The target is a DUF6883 domain-containing protein from Cyanophyceae: MKLPYGDQADVKQITDKLQTYSLSLTHPNGKHKARLFRAKLGITINNQDFLITKLREVAAHYKNFELTNSDQYGERYVAVFPMTTTVGTAQILSAWIIRPGETYPRLTSVYPIRN

The starting binder is a nanobody of 126 residues: EVQLLESGGGLVQAGDSLRLSCAASGRAFSTLAMGWFRQAPGKEREFVAAIMSVGGSTYYADSVKGRFTISRDNAKNTVYLQMNSLKPEDTAIYYCAALVPKGPKRVDEEEDYDYWGQGTQVTVSS

Predicted complex (target, then binder):
Amino acid sequence: MKLPYGDQADVKQITDKLQTYSLSLTHPNGKHKARLFRAKLGITINNQDFLITKLREVAAHYKNFELTNSDQYGERYVAVFPMTTTVGTAQILSAWIIRPGETYPRLTSVYPIRN
Amino acid sequence: EVQLLESGGGLVQAGDSLRLSCAASGRAFSTLAMGWFRQAPGKEREFVAAIMSVGGSTYYADSVKGRFTISRDNAKNTVYLQMNSLKPEDTAIYYCAALVPKGPKRVDEEEDYDYWGQGTQVTVSS
């Protein structure tokens, strides 16, 4: 399925999530994801725009999202997509939530998965 | 442009049921989130209920949850509010509103709605 309201994914929300968590080398839990991004794809905070652009494209157009959970806190969706850079290729897991009453998705997690 | 026209208001007794309708014209109705708001005399307009354009999820103010049901008929470009077990506290002008899902919006936030009807009076006597 497509991500509901996927074309409304907010660039500021995505950027903040990447900078404070998924690409942060100092975050206690996010640093492991940041290291994988650097090692597998050469992606860091310094070149994050490539990942932001890809995430917005996936949110708006990707057709293989799965609804994984629906509860009082929102509806959660996951998509796995390939990404290729000059460093390599990896499968990327992206997790999103649509909170109750909101007409846009929020990125909750993104990381390269192991082959 | 979207034009909204509410109907179905009136005077009823406490415990009665009433169904409000809101007919939409203009741009594609199926792409709009729809909401009902109400304003009692001397009070701020408050959120009552909303129905999403995608997935059809519904949301209600705590004061009406379990008594009111919002629904939509995309073929008729119409949104409904079924109001059961009405109380004198439900007395208000009820407004239909439409939200274009552009930017980070919430269906319970009055300021996020783009188009408004003129309202219909509901009066509940004890």

The site consists mostly of loops: target P4, Y5, A9 and D10, and the stretch P100, G101, E102, T103 and Y104. Target Q8 lies in a helix and E75 in a strand. At the start, the binder meets this surface with CDR2 and CDR3. Numbering runs sequentially along each chain, rather than by an antibody scheme.

All structures and binding changes here are computed predictions, not observations. Each variant is made from the current lead, the best design so far, and compared with it.

## Position 107

Imagine the starting binder with just V107R, in CDR3. How would its affinity compare?

Predicted affinity is far lower. Binder V107 rests against target G101, and their backbones share a hydrogen bond. With arginine, no reliable binding position emerges. A long, charged side chain probably fits poorly where the chains run so close.

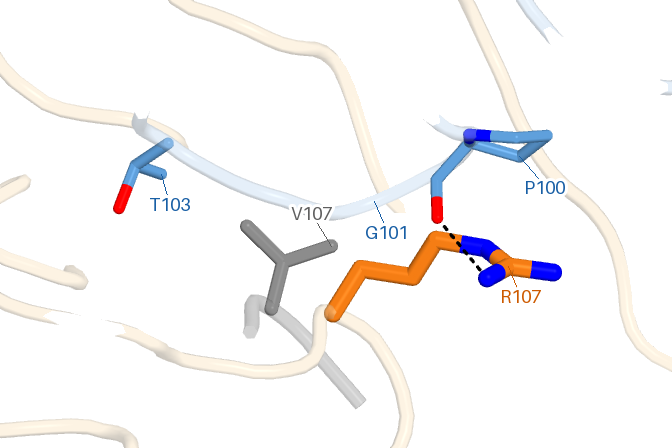
V107R near target P100, G101 and T103, with the old side chain gray, the new one orange and target residues blue. The close-ups each come from a single predicted structure, whose polar contacts are dashed; the discussion ignores those that don't recur across predictions.

## Positions 28 and 104

True or false: the variant with A28T and P104Q binds less tightly than the current lead?

False; it is predicted to bind more tightly. Binder position 28, in CDR1, makes no lasting contact as either residue. In CDR3, proline lies against target Y104, while the longer, polar glutamine also reaches target D10. Binder P101 loses its backbone hydrogen bond to target Q8. The added reach may explain the gain, though neither substitution is tested alone. Both carry forward.

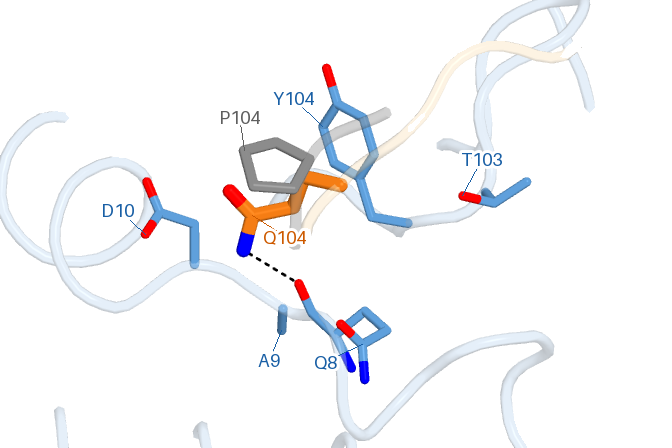
P104Q beside target Q8, D10 and Y104.

## Positions 101 and 106

Do P101K and R106H, both in CDR3, give the target a stronger partner?

No, a much weaker one is predicted, with no dependable placement. In the current lead, binder P101 packs against target Y5 and T103, and binder R106 forms a salt bridge with target E102. Lysine replaces a rigid ring with a flexible, charged chain, and histidine is shorter than arginine and mostly neutral. Either could be responsible.

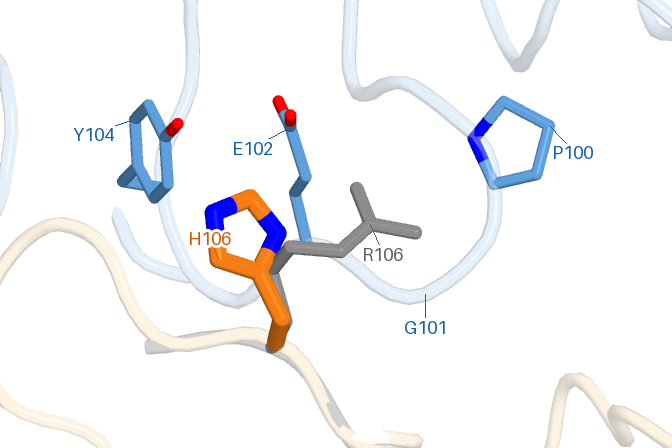
R106H, overlaid on the earlier design's pose, near target P100, G101, E102 and Y104.

## Position 33

Suppose the only substitution is A33I, in CDR1. What happens to affinity?

Predicted affinity rises. Alanine makes no steady contact, whereas isoleucine reaches target Y5 and T103, apparently filling spare room with a hydrophobic side chain. Binder L99 and K105 now pack against target T103 too, while binder P101 moves off it and binder R106 stops packing against target E102. A33I joins the current lead.

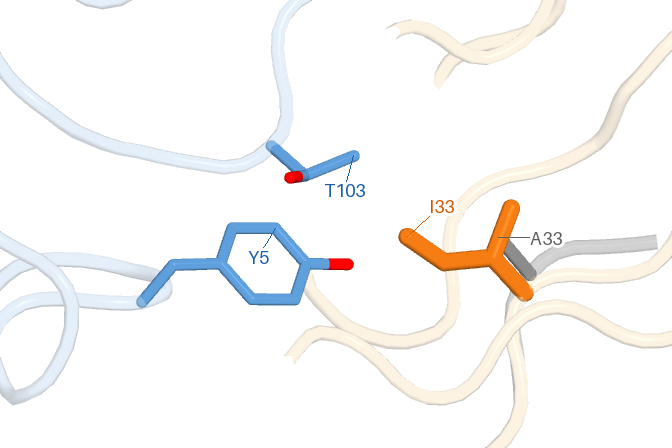
A33I beside target Y5 and T103.

## Positions 57 and 101

True or false: S57A with P101D loosens binding?

True, and the predicted loss is large, with the binder's position left uncertain. In the current lead, S57 in CDR2 hydrogen bonds to target E75, and alanine lacks the hydroxyl to do so. Aspartate puts a charge where binder P101 meets the ring of target Y5. Both changes plausibly hurt.

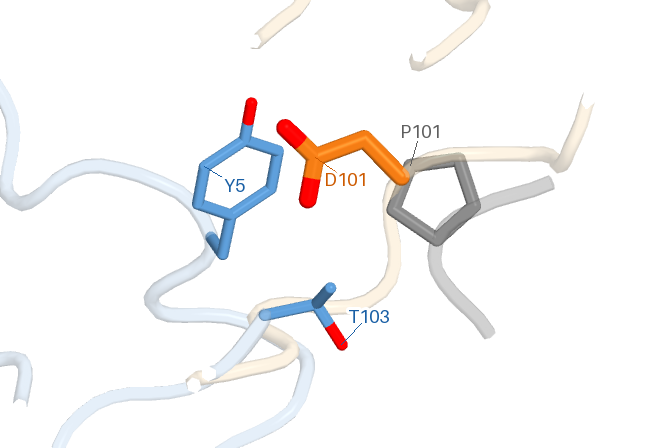
P101D, overlaid on the earlier design's pose, near target Y5 and T103.

## Positions 59 and 106

Would Y59F and R106D make a stronger partner for the target?

No, the prediction is a far weaker one, lacking a credible bound arrangement. Binder Y59, in CDR2, covers target P100 and G101; phenylalanine keeps its ring but drops its hydroxyl. Aspartate reverses the charge that binder R106 offers target E102. Repulsion is a reasonable suspect, but the substitutions cannot be separated.

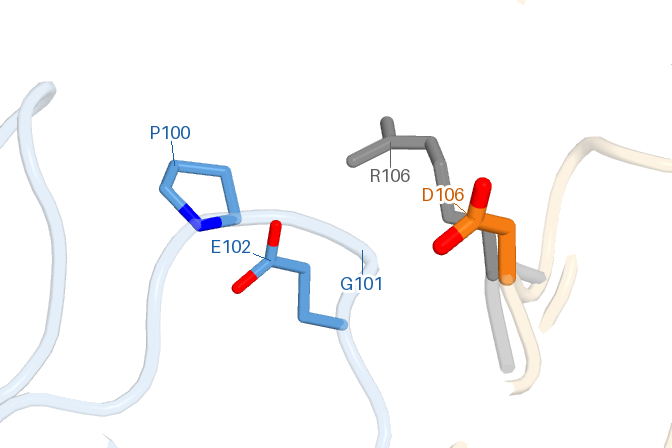
R106D, overlaid on the earlier design's pose, near target P100, G101 and E102.

## Positions 33 and 104

Picture the current lead with I33A and Q104G. How does its affinity compare?

It is predicted to be much lower. Alanine gives up the packing of binder I33 against target Y5 and T103. Binder Q104, which by now hydrogen bonds to the backbone of target Q8 and lies against target D10 and Y104, becomes a glycine that only grazes the tyrosine. New hydrogen bonds from binder Y59 and K102 apparently cannot make up for two lost side chains.

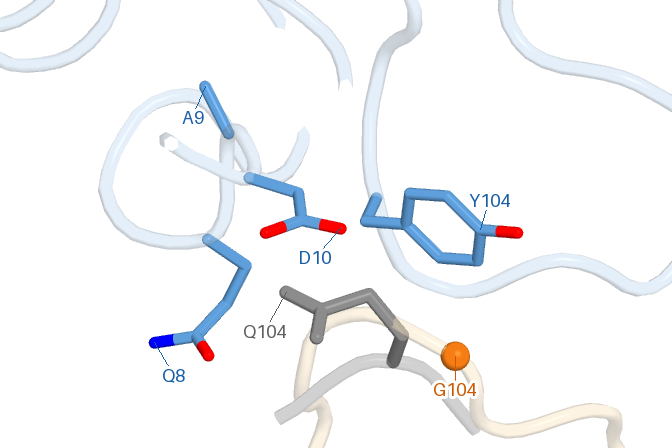
Q104G beside target Q8, D10 and Y104.

## Positions 104 and 105

True or false: Q104P with K105R binds less tightly?

True, according to the prediction. Proline still meets target Y104 but loses the glutamine's contacts with target Q8 and D10. At binder position 105, arginine keeps the lysine's backbone hydrogen bonds and packing with target T103. The contacts thus point toward losing glutamine, although a cost from arginine is not excluded.

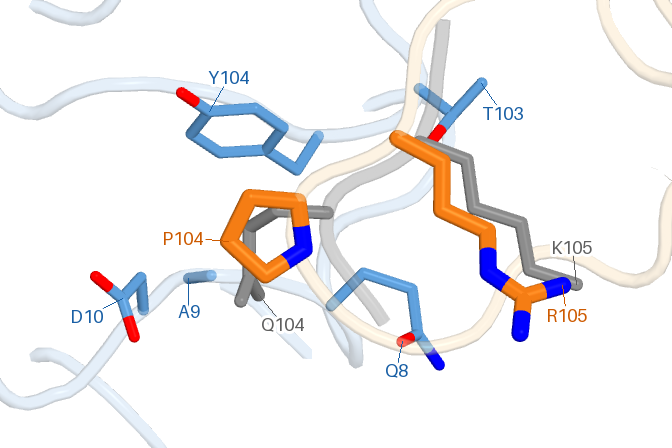
Q104P and K105R near target Q8, D10, T103 and Y104.

## Positions 57 and 101 again

Does the target gain a stronger partner from S57H and P101L?

No, a far weaker one is expected. Histidine only brushes target E75, losing the serine's hydrogen bond. Leucine packs against target T103 as well as Y5, but binder I33 loses contact with that tyrosine and binder S53 loses its hydrogen bonds to it. An added contact may be of little use if the neighbors lose theirs.

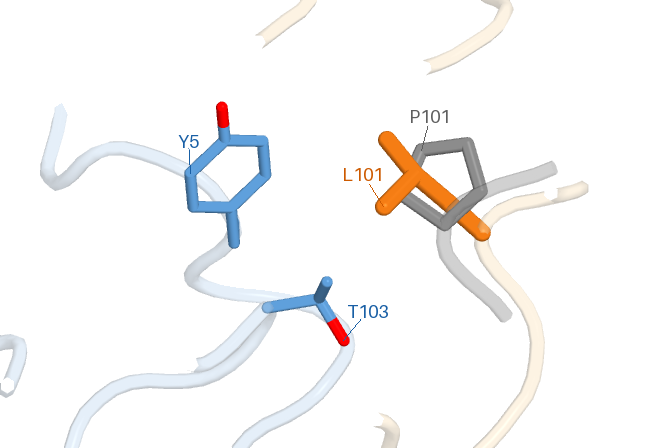
P101L beside target Y5 and T103.

## Positions 103 and 106

Consider a variant carrying G103S and R106W. Where does its affinity fall?

Far below the current lead's in the prediction, and its placement is unreliable. Binder G103 hydrogen bonds through its backbone to target Q8, and adding a side chain may strain this part of CDR3. Bulky, neutral tryptophan cannot reproduce the salt bridge from binder R106 to target E102. The share of each is unclear.

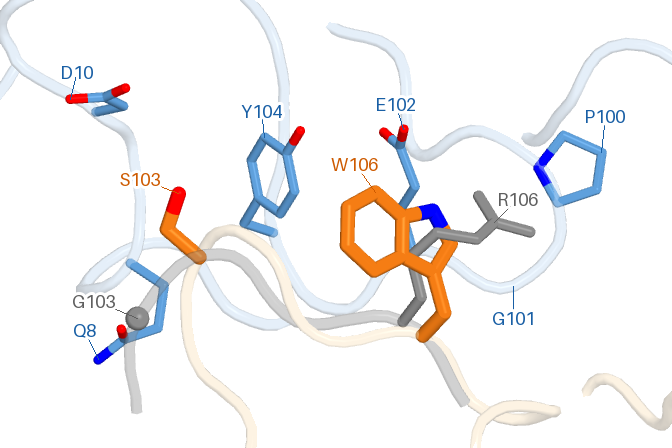
G103S and R106W near target Q8, D10, E102 and Y104.

## Positions 57 and 104

True or false: S57P with Q104G weakens binding?

True; modelled binding is much weaker. Proline touches target E75 but cannot donate the serine's hydrogen bond. Glycine again keeps only faint contact with target Y104. Nearby, binder K105 loses its backbone pairing and packing with target T103, and binder R106 trades its salt bridge for contacts with target P100 and G101, suggesting that CDR3 shifts.

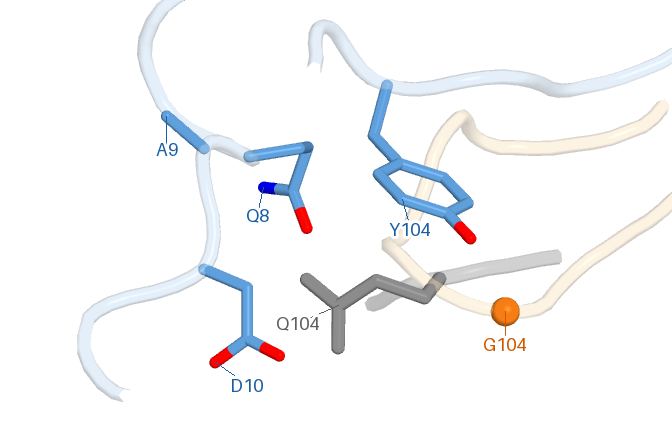
Q104G near target Q8, A9, D10 and Y104.

## Position 101

Is P101N alone enough to give the target a stronger partner?

No, it gives a far weaker predicted partner, with no trustworthy fit. This variant isolates binder P101, which rests on target Y5. Since lysine, aspartate and leucine also appear in much poorer variants, proline may matter both for its compact nonpolar ring and for holding CDR3 in shape.

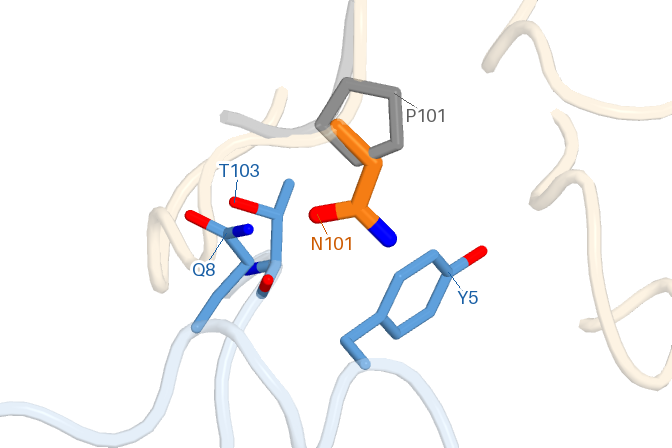
P101N, overlaid on the earlier design's pose, near target Y5, Q8 and T103.

## Positions 54 and 103

Imagine adding V54Y and G103L. How would affinity respond?

Predicted affinity drops sharply. Binder V54, in CDR2, packs against target P4 and Y5 and makes a backbone hydrogen bond to the latter; tyrosine keeps none of this. Leucine retains the glycine's bond to target Q8 and reaches target D10 and Y104, but binder Q104 loses its hold on target Q8 and Y104. Both replacements may be too bulky.

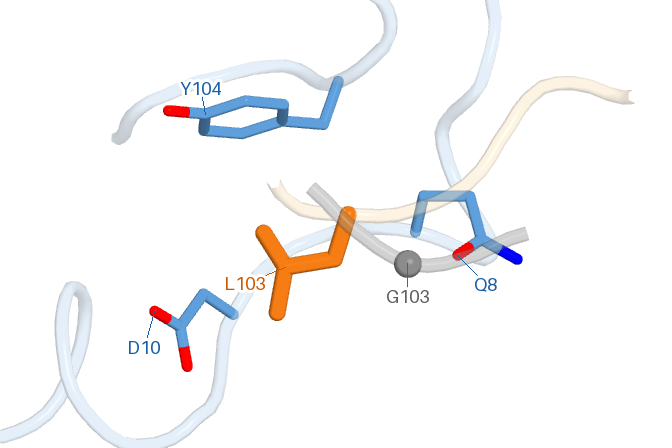
G103L beside target Q8, D10 and Y104.

## Positions 54 and 106

True or false: V54I with R106S binds less tightly?

True, weaker binding is predicted. Isoleucine preserves the valine's contacts with target P4 and Y5. The short serine loses the salt bridge and scarcely reaches target G101 and E102, while binder G103 gains a backbone hydrogen bond to target T103. Losing arginine's reach seems the likelier cause, though it is not isolated.

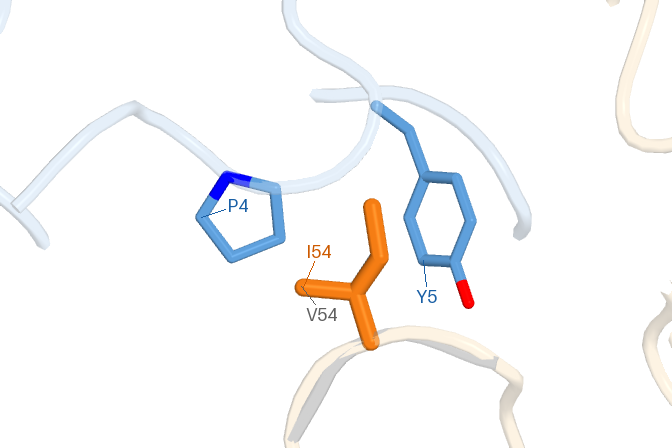
V54I beside target P4 and Y5.

## Position 31

Does T31S, in CDR1, give the target a stronger partner?

No, a roughly equivalent one is predicted. Neither threonine nor serine makes steady contact, so removing a methyl group here plausibly matters little. The current lead stays as it is.

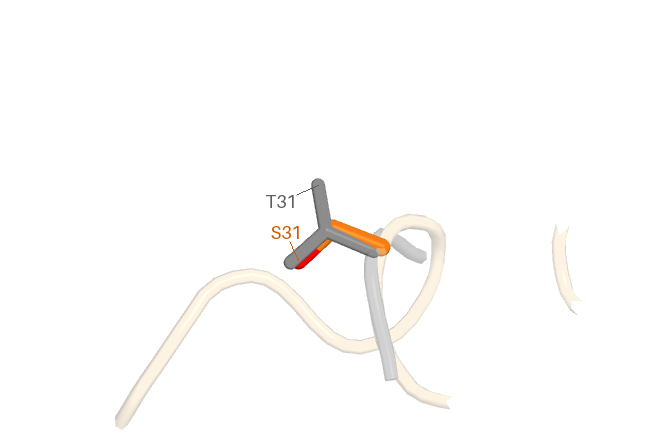
T31S, with no target residue close enough to be drawn.

## Positions 31 and 52

Suppose T31S comes together with M52F. How does affinity compare?

Predicted affinity is higher. Binder position 31 still makes no lasting contact. In CDR2, M52 of the current lead touches only target Y5, whereas the broad phenylalanine ring also meets target G101, E102 and T103. Because T31S alone changes little, M52F probably supplies the gain. Binder R106 loses its salt bridge and settles against target G101, so that charge pair appears dispensable here. Both substitutions carry forward.

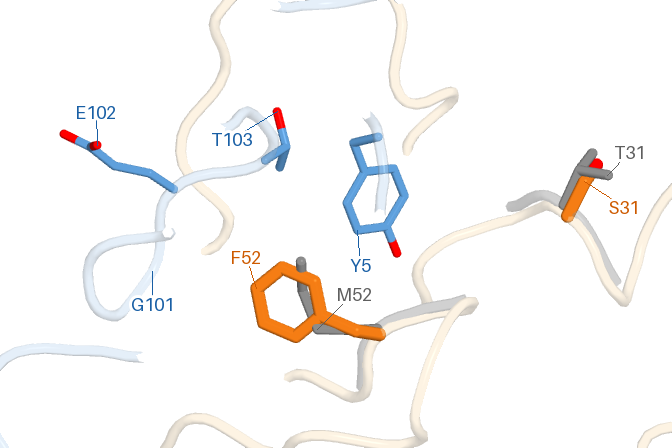
M52F and T31S, with target Y5, G101, E102 and T103.

## Positions 59 and 101

True or false: Y59M with P101F binds less tightly?

True, by a wide predicted margin, and no convincing complex emerges. Methionine removes the flat ring that binder Y59 lays over target P100 and G101. Phenylalanine is nonpolar like binder P101, but is much larger beside target Y5 and lacks proline's backbone constraint. Either could contribute.

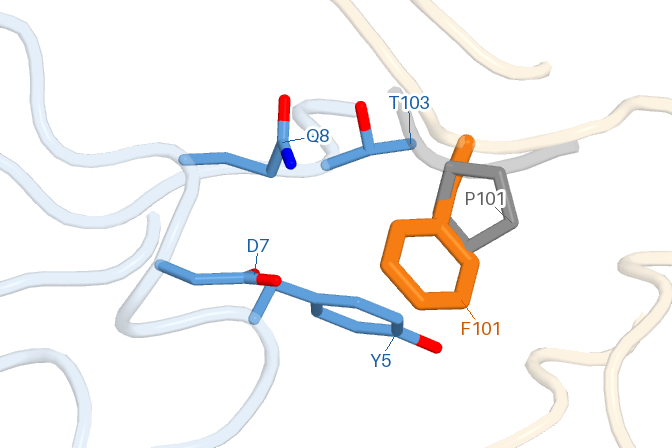
P101F near target Y5, D7, Q8 and T103.

## What this target wants

The best design carries A28T, T31S, A33I, M52F and P104Q. It is predicted to bind far better than the start, with a confidently modelled interface.

Its sequence is: EVQLLESGGGLVQAGDSLRLSCAASGRTFSSLIMGWFRQAPGKEREFVAAIFSVGGSTYYADSVKGRFTISRDNAKNTVYLQMNSLKPEDTAIYYCAALVPKGQKRVDEEEDYDYWGQGTQVTVSS

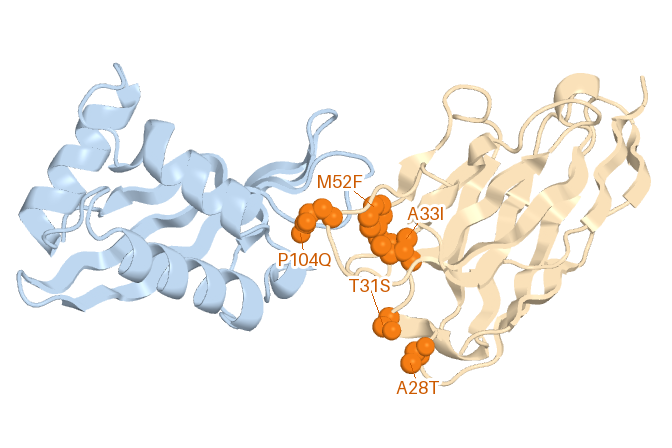
The final complex, with the target pale blue, the binder pale orange and side chains that differ from the start shown as orange spheres.

The predictions favor close hydrophobic packing around target Y5 and T103: isoleucine at binder position 33, phenylalanine at 52 and proline at 101. Binder S53 and a modest branched residue at 54 hold target Y5 through hydrogen bonds and packing. Binder Y59 covers target P100 and G101, and S57 offers a small hydrogen bond donor to target E75, though these two are changed only alongside other residues.

In CDR3, the predictions favor glycine at 103, a long polar glutamine at 104 reaching target Q8, D10 and Y104, and the backbone pairing of binder K105 and V107 with target T103 and G101. Arginine remains preferred at binder position 106, even without its salt bridge. Binder positions 28 and 31 lie outside the interface.

The predictions argue most directly against replacing binder P101 or putting arginine at 107. Paired substitutions also caution against bulk at binder positions 54 and 103, and against shortening the side chains at 33, 104 and 106.